A protein surface rich in arginine, with acidic and small polar side chains scattered among the positive charges, poses a problem of placement. A binder has to bring charges and hydrogen-bonding groups to the right spots, while each polar group it buries gives up contact with water. The site considered here was such a surface, on the ribosome hibernation promoting factor from Gemmatimonadota, and the binder was a 70-residue miniprotein. All structures were predicted, and every statement about binding rests on computed assessment of those models, with nothing measured.

Target sequence: MRISMTARHFELSDTLRRHVENRLAGLDKYHQRATRVEVTLTDEKREKRVEAHAFVDGDHDIHAEASASDFRTAVNRLSEKLGRQMKRRRDRRVNHKAPRLNEQIPTQEGVEGSES

Starting binder sequence: QSIEEDMEDLIYYAGKFAKSKDEKERLVRVIKGGTAEEAAALLARARRGLPADSFEEFAKTLRRYLPRRQ

Co-folded model of the target and the binder:
């Protein structure tokens, strides 16, 4: 999943960037195969606004927005809204294909057991 | 992971209403290992010190760990 962020009317700190990335990475548990998520963070007069567009391969986009008194709270609310939509979509797709082999760590073929 | 993210949020919010570094350290100690009574007092203090939306997030997150399990 690729995440891009646009900050409007403020400078995006590394701390907030990491928080957005961590929260959105947690949405992978819904297996919606979002290929790209575009996040816009806007510092408005009375509130901090966040909006997300998740582009899902072979399916409709997922949209959410949230506002709060600070960006961390707004991002947490946004992540919850995105998660609810992804879970609802996953639940409607109950007609699952045959189970796949467990591809536990698909990118670890060169680093198997290399832990530090 | 989910627990680590929750702790980061709780500590973040405590920092927003704590009046000093010493107070923040005391609040963090209650977050990490306080009794149910200490957690209730923490919630009351956070309600007075945070905007309503921030308090809602703080309280929701803290309540996942009430009562404090050993």
């Amino acid at each position: 999943m690729r995440i891009s962020m646009t900050a409007r009317h403020f400078e995006l700190s590394d701390t907030l960037r990491r928080h957005v990335e961590n929260r959105l990475a947690g949405l992978d548990k819904y297996h919606q195969r979002a290929t790209r998520v575009e996040v816009t963070l806007t510092d408005e007069k009375r509130e901090k606004r966040v909006e997300a567009h998740a582009f899902v391969d072979g399916d409709h986009d997922i949209h959410a927005e949230a506002s709060a008194s600070d960006f961390r709270t707004a991002v947490n609310r946004l992540s919850e809204k995105l998660g609810r939509q992804m879970k609802r979509r996953r639940d409607r797709r109950v007609n699952h294909k045959a189970p796949r082999l467990n591809e536990q760590i698909p990118t670890q073929e060169g680093v198997e057991g290399s832990e530090s | 992971q989910s627990i680590e993210e929750d702790m980061e949020d709780l500590i973040y919010y405590a920092g927003k209403f704590a009046k000093s570094k010493d107070e923040k350290e005391r609040l963090v100690r209650v977050i990490k290992g306080g009794t149910a009574e200490e957690a209730a007092a923490l919630l009351a203090r956070a309600r007075r010190g945070l905007p309503a939306d921030s308090f809602e997030e703080f309280a929701k997150t803290l309540r996942r760990y009430l009562p404090r399990r050993q």

The site comprised two helical stretches of the target, one bearing Arg18, His19, Asn22 and Arg23 and the other running from Phe71 to Glu80, together with Ala68 in a strand and Ser69 and Asp70 in a loop. The starting binder met it with Asp9, Tyr12 and Tyr13 of helix 1, Pro51 in a loop, and Asp53, Ser54, Glu56, Glu57 and Lys60 of helix 4. Each design was made from, and compared with, the best one so far, called the template.

P51Y was predicted to impair binding severely. Binder Pro51 had rested against target Ser69 from the loop preceding helix 4, and with tyrosine there the complex could not be modelled reliably. The mutation both added bulk and removed the backbone restraint of the proline ring, and either could have been responsible.

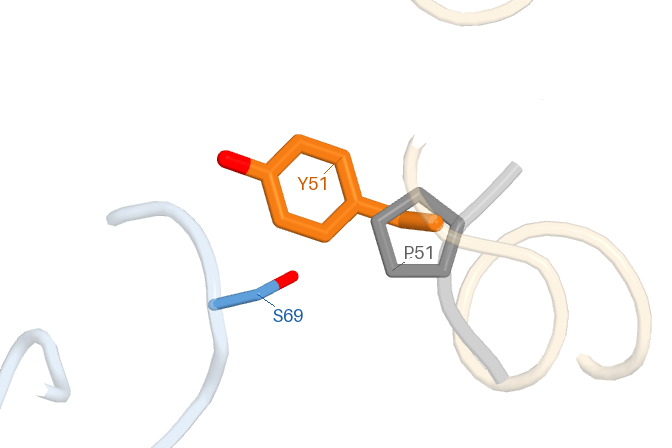
P51Y beside target Ser69, with the variant overlaid on the template's pose; in the close-ups the old side chain is gray, the new one orange and target residues blue. In every panel, a dashed line is a polar contact in that particular model; the description keeps to bonds found in a majority of the models.

For D53Q, the predicted effect was strongly negative. Binder Asp53, in helix 4, had touched target Ala68, Ser69 and Thr73 and had hydrogen-bonded to both the side chain and the backbone of Ser69. The variant yielded no trustworthy binding geometry, perhaps because a longer, neutral amide could not reproduce those short-range bonds.

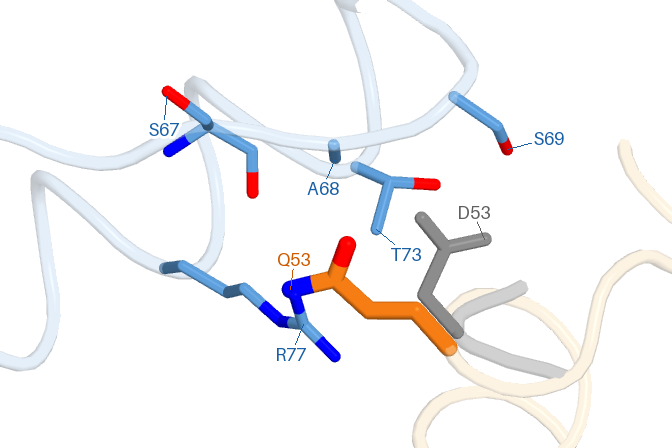
D53Q overlaid on the template's pose, with target Ser67, Ala68, Ser69, Thr73 and Arg77.

K60L was predicted to impair binding. Lys60, farther along binder helix 4, had formed a salt bridge with target Glu80, whereas leucine kept no consistent contact with the target. A nonpolar side chain has little to offer a carboxylate, so the lost ion pair was the likely cause.

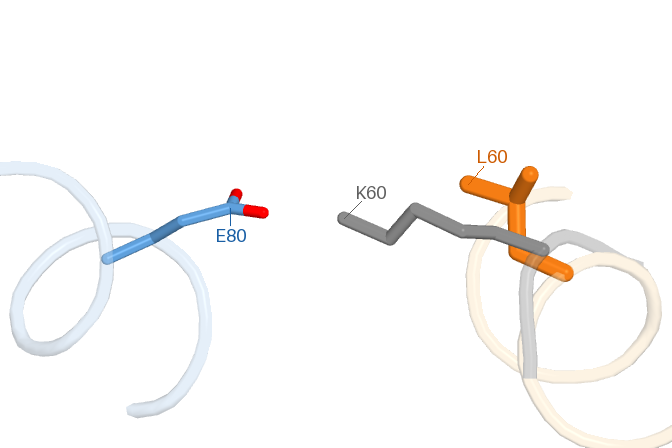
K60L and target Glu80.

D9W left predicted binding essentially unchanged. In binder helix 1, Asp9 had made salt bridges with target Arg23 and Arg72 and a hydrogen bond with Asn76. Tryptophan instead lay against target Thr15, Leu16, His19 and Arg72, and the binder shifted. Binder Glu8 gained contacts with target Thr15 and a salt bridge with Arg18, while binder Tyr12 lost target Asp70 and Arg72, and binder Asp53 lost target Ala68. Gains and losses apparently balanced.

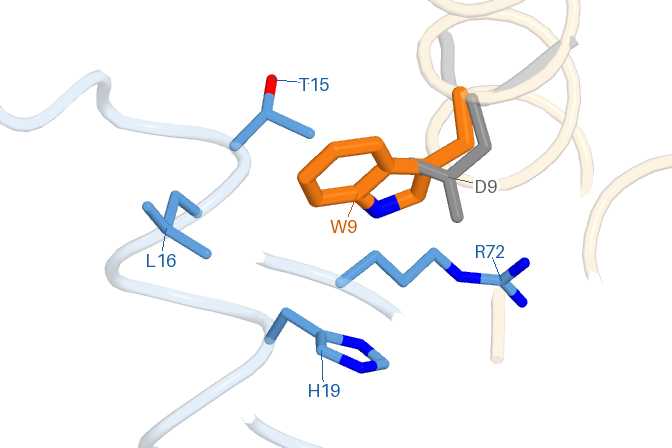
D9W with target Thr15, Leu16, His19 and Arg72, the old binder overlaid on the new pose.

D9S was predicted to improve binding, and this design became the template. Serine replaced the aspartate's salt bridges and its bond to target Asn76 with a hydrogen bond to Arg72. Elsewhere, binder Glu5 gained a hydrogen bond to target Asn22, and binder Glu8 a salt bridge with target Arg18. The hydrogen bond to target Asp70 passed from binder Tyr12 to Tyr13, and binder Glu56 lost its salt bridge with target Arg77. The small side chain may have let helix 1 settle more favorably, so that its other residues more than repaid the missing charge.

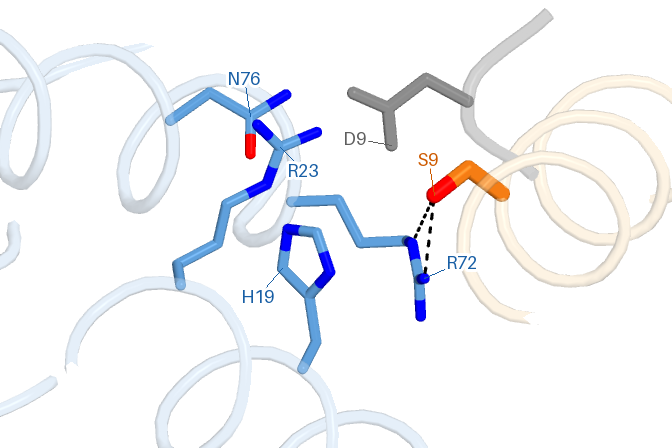
D9S with target His19, Arg23, Arg72 and Asn76.

The predicted effect of P51S, made on the new template, was strongly negative. Where the binder's proline had sat against target Ser69, serine only grazed it. Because a small replacement had fared as poorly as tyrosine, crowding alone was an unlikely explanation, and the shape or rigidity of proline seemed more important.

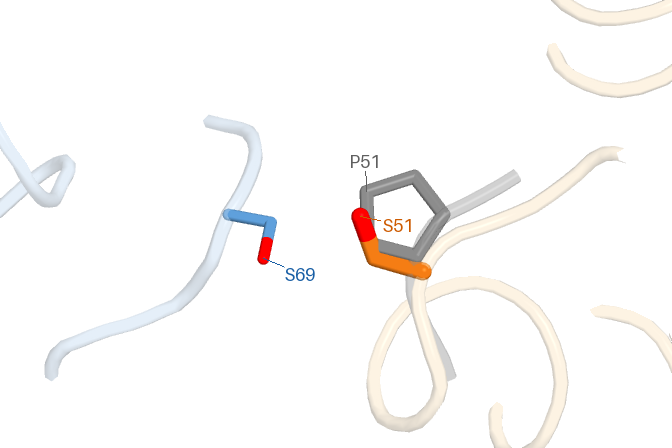
P51S and target Ser69.

E8K was predicted to impair binding greatly. Glu8 of binder helix 1 had been paired with target Arg18, and after the charge reversal no dependable pose was obtained. Lysine presumably turned an attraction into a repulsion at this basic part of the site.

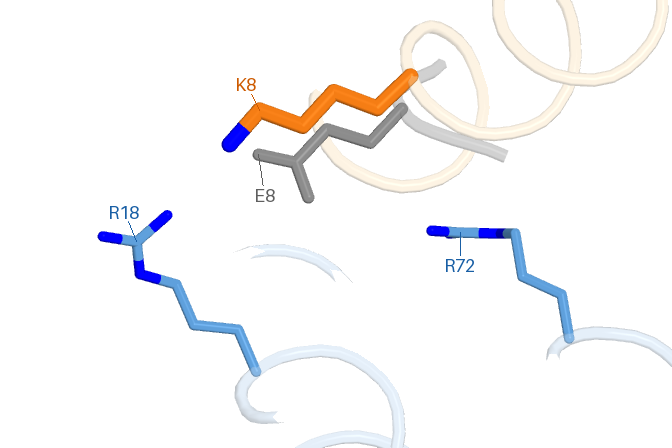
E8K with target Arg18 and Arg72.

With S54H, too, the predicted effect was sharply negative. Ser54 in binder helix 4 had hydrogen-bonded to target Asp70, and the placement of the histidine variant was uncertain. Histidine can also donate a hydrogen bond, but its ring may have been too large for so close an approach to the target loop.

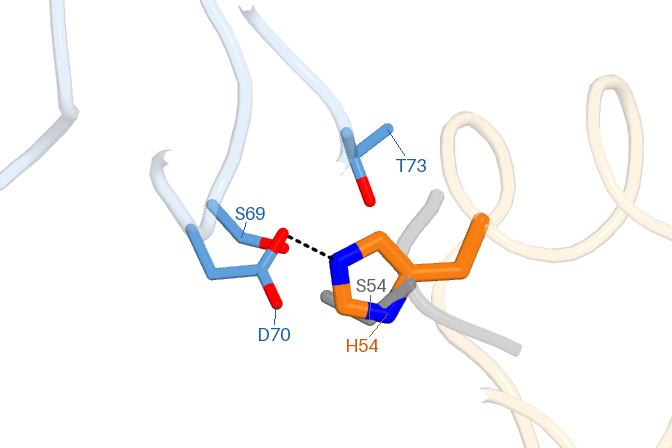
S54H with target Ser69, Asp70 and Thr73.

D53E was predicted to impair binding severely. The binder's aspartate had lain against target Ser69, bonded to its side chain and backbone, and the glutamate variant could not be docked convincingly. Since the charge was retained and only a methylene group added, the result suggested that the reach of the side chain mattered and that an acid alone was insufficient.

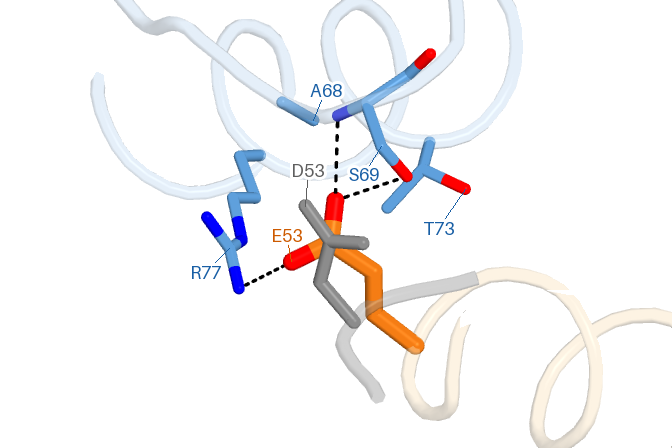
D53E with target Ala68, Ser69, Thr73 and Arg77.

E57K had a large negative effect on predicted binding. Glu57 in binder helix 4 had contacted target Thr73 and Asn76, hydrogen-bonding to the latter, while lying near the like-charged Glu80. Lysine might have been expected to relieve that repulsion, yet it gave no reliable model of the complex. One possibility was that it brought a positive charge too near target Arg72 and Arg77.

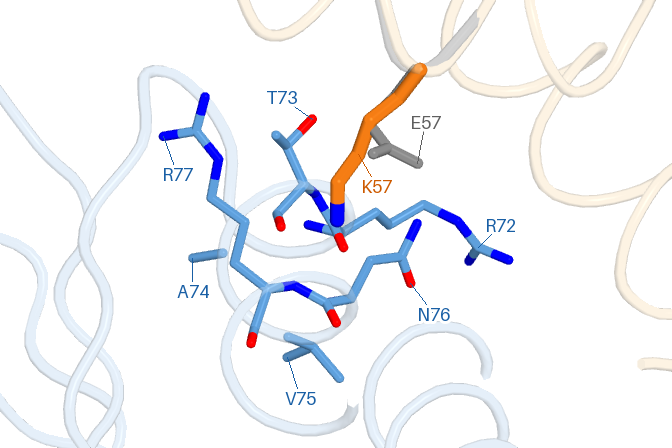
E57K overlaid on the template's pose, with target residues Arg72 through Arg77.

E5D was predicted to improve binding greatly and was carried forward with D9S as the template. Glu5 of binder helix 1 had touched and hydrogen-bonded to target His19 and Asn22 and had formed a salt bridge with Arg72. Aspartate kept all of this except the hydrogen bond to Asn22, so the contacts did not explain the gain. A shorter, less flexible side chain may have held the carboxylate in place at a lower cost.

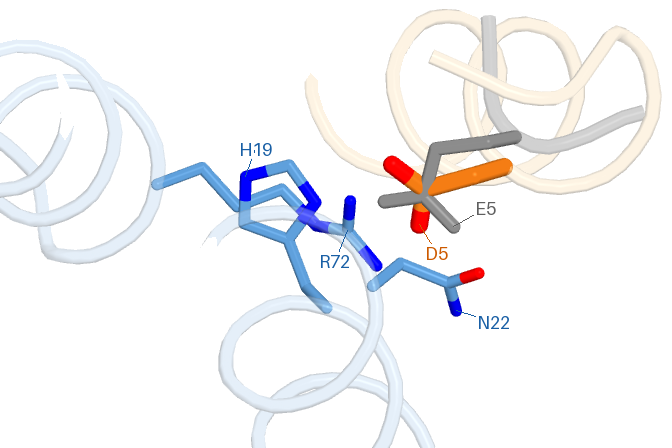
E5D with target His19, Asn22 and Arg72.

D5S was predicted to impair binding relative to that template. Serine lost the aspartate's hydrogen bond to target His19 and its salt bridge with Arg72, and only brushed Asn22 and Arg72. The benefit of aspartate at this binder position therefore seemed to involve its carboxylate as well as its compactness.

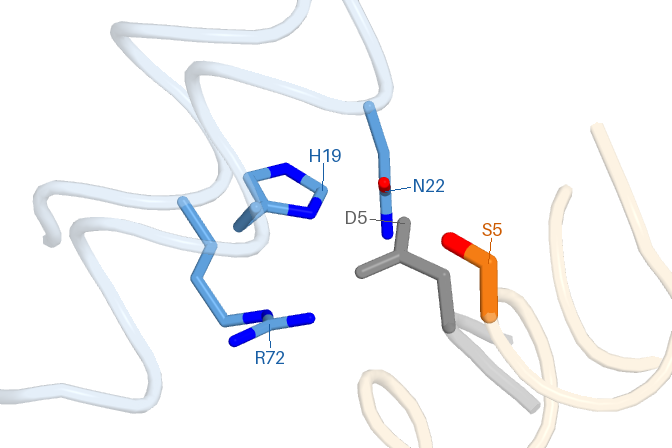
D5S with target His19, Asn22 and Arg72.

The predicted effect of E57T was neutral, and the template was retained. The binder's threonine hydrogen-bonded to target Thr73, replacing the glutamate's contacts with Thr73 and Asn76 and removing the like-charge approach to Glu80. An acid thus appeared unnecessary here, which suggested that the earlier trouble with lysine came from what it introduced.

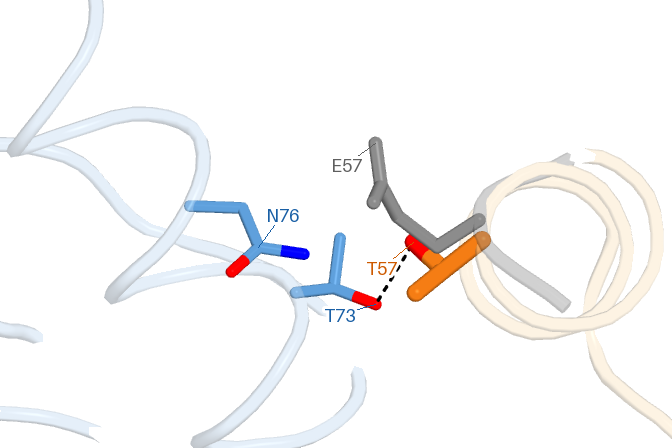
E57T with target Thr73 and Asn76.

Y12F made no appreciable difference to predicted binding and was not kept. Like the tyrosine in binder helix 1, phenylalanine lay against target Asp70 and Arg72. Binder Asp5 gained a backbone-mediated hydrogen bond with target Arg72 and binder Asp53 a contact with target Thr73, while binder Tyr13 lost its hold on target Asp70. The ring apparently did the work at position 12, and the hydroxyl was dispensable.

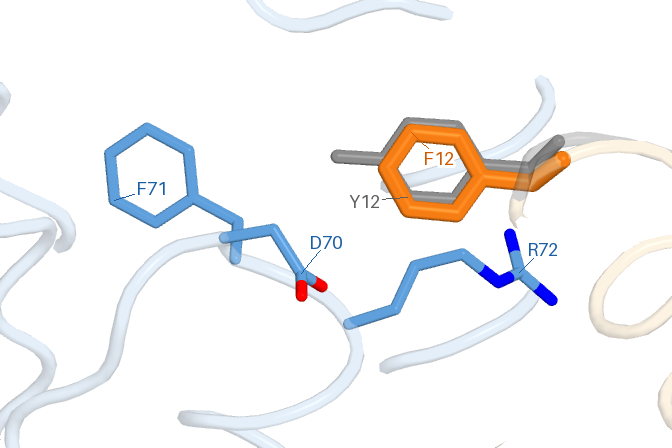
Y12F with target Asp70, Phe71 and Arg72.

D53W was predicted to impair binding drastically. The close hydrogen bonding of binder Asp53 to target Ser69 gave way to a model too uncertain to interpret. A bulky indole was presumably unable to take the place of a compact carboxylate against this loop.

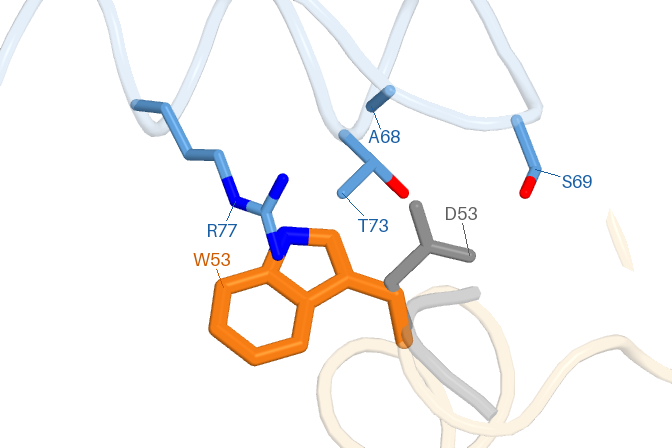
D53W overlaid on the template's pose, with target Ala68, Ser69, Thr73 and Arg77.

With S2N, predicted binding stayed about level, and the template stood. Ser2, in the loop at the binder's amino terminus, had made only glancing contact with target Asn22, whereas asparagine formed a hydrogen bond to it. Such a bond at the edge of an interface may gain little over the bonds to water that it replaces.

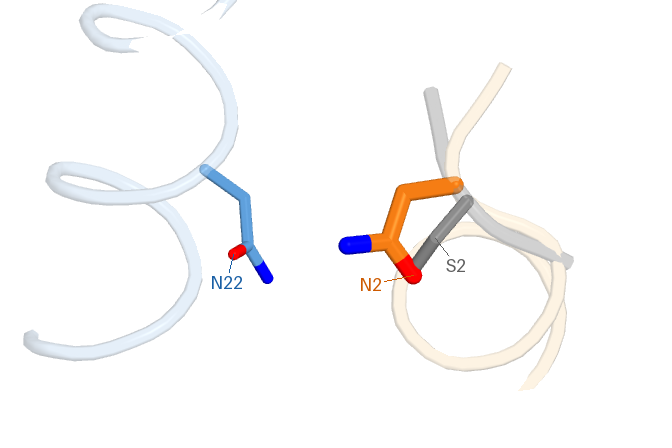
S2N and target Asn22.

For P51T, the predicted effect was strongly negative. Threonine kept the proline's contact with target Ser69 and added a hydrogen bond to it. Binder Ser54 also gained a bond to target Ser69, although binder Tyr13 lost its bond to target Asp70. These changes did not account for so large a decline. Together with the tyrosine and serine variants, the result suggested that proline served mainly to shape the loop leading into helix 4.

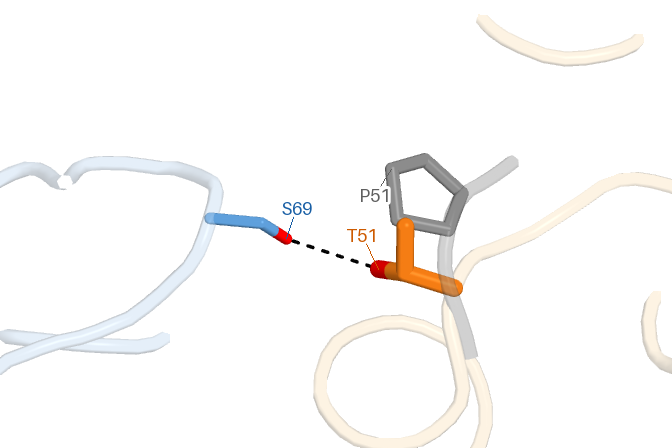
P51T and target Ser69.

D53Q, now made on the E5D/D9S template, was again predicted to impair binding severely. This time its contacts could be read: glutamine left target Ser69, lay against Thr73 and Arg77, and hydrogen-bonded to Arg77. Binder Tyr13 also lost its contacts with target Asp70. The new bond apparently could not make up for the weakened grip on the target loop.

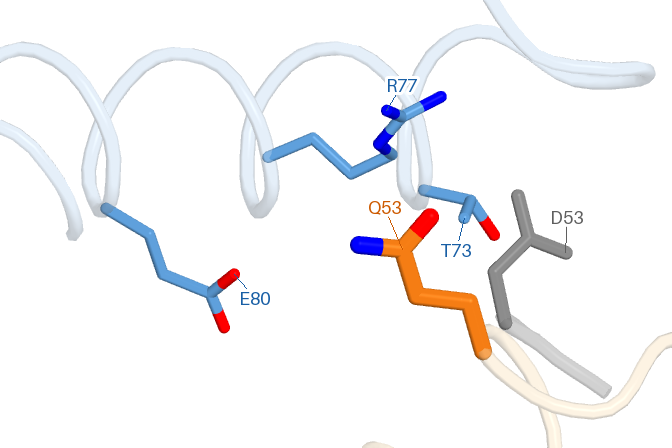
D53Q with target Thr73, Arg77 and Glu80, the old binder overlaid on the new pose.

The best design overall was E5D/D9S, which had a confidently modelled interface and was predicted to bind far better than the starting sequence.

Final binder sequence: QSIEDDMESLIYYAGKFAKSKDEKERLVRVIKGGTAEEAAALLARARRGLPADSFEEFAKTLRRYLPRRQ

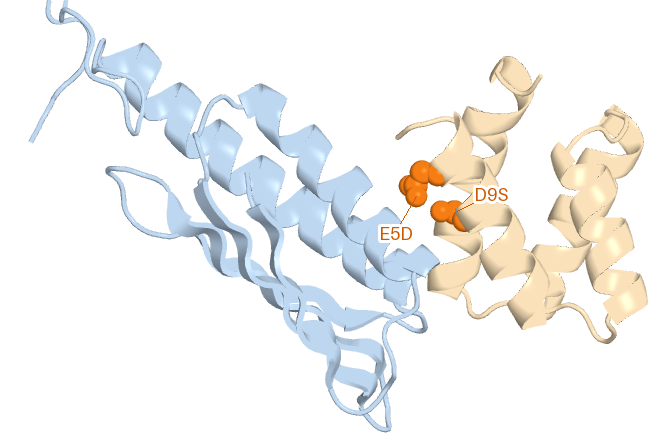
The final complex, with the target in pale blue, the binder in pale orange and the side chains that differ from the start as orange spheres.

Taken together, the predictions favored a binder that met the target with compact, well-placed polar groups in two regions. In helix 1, they favored aspartate at position 5 against target His19, Asn22 and Arg72, glutamate at 8 opposite Arg18, and serine at 9 bonded to Arg72. Either aromatic ring tried at binder position 12 served against target Asp70 and Arg72. Binder Tyr13 bonded to target Asp70 and Thr73 but was never varied.

At the target's Ser69 and Asp70 loop, the predictions favored binder Pro51, Asp53 and Ser54, and every replacement tried there carried a large predicted penalty. Farther along helix 4, they favored lysine at 60 opposite target Glu80 and accepted either glutamate or threonine at 57. They argued against lysine at 8 or 57, against removing the charge at 5 or 60, against larger side chains at 53 or 54, and against giving up the proline at 51, even for an extra hydrogen bond.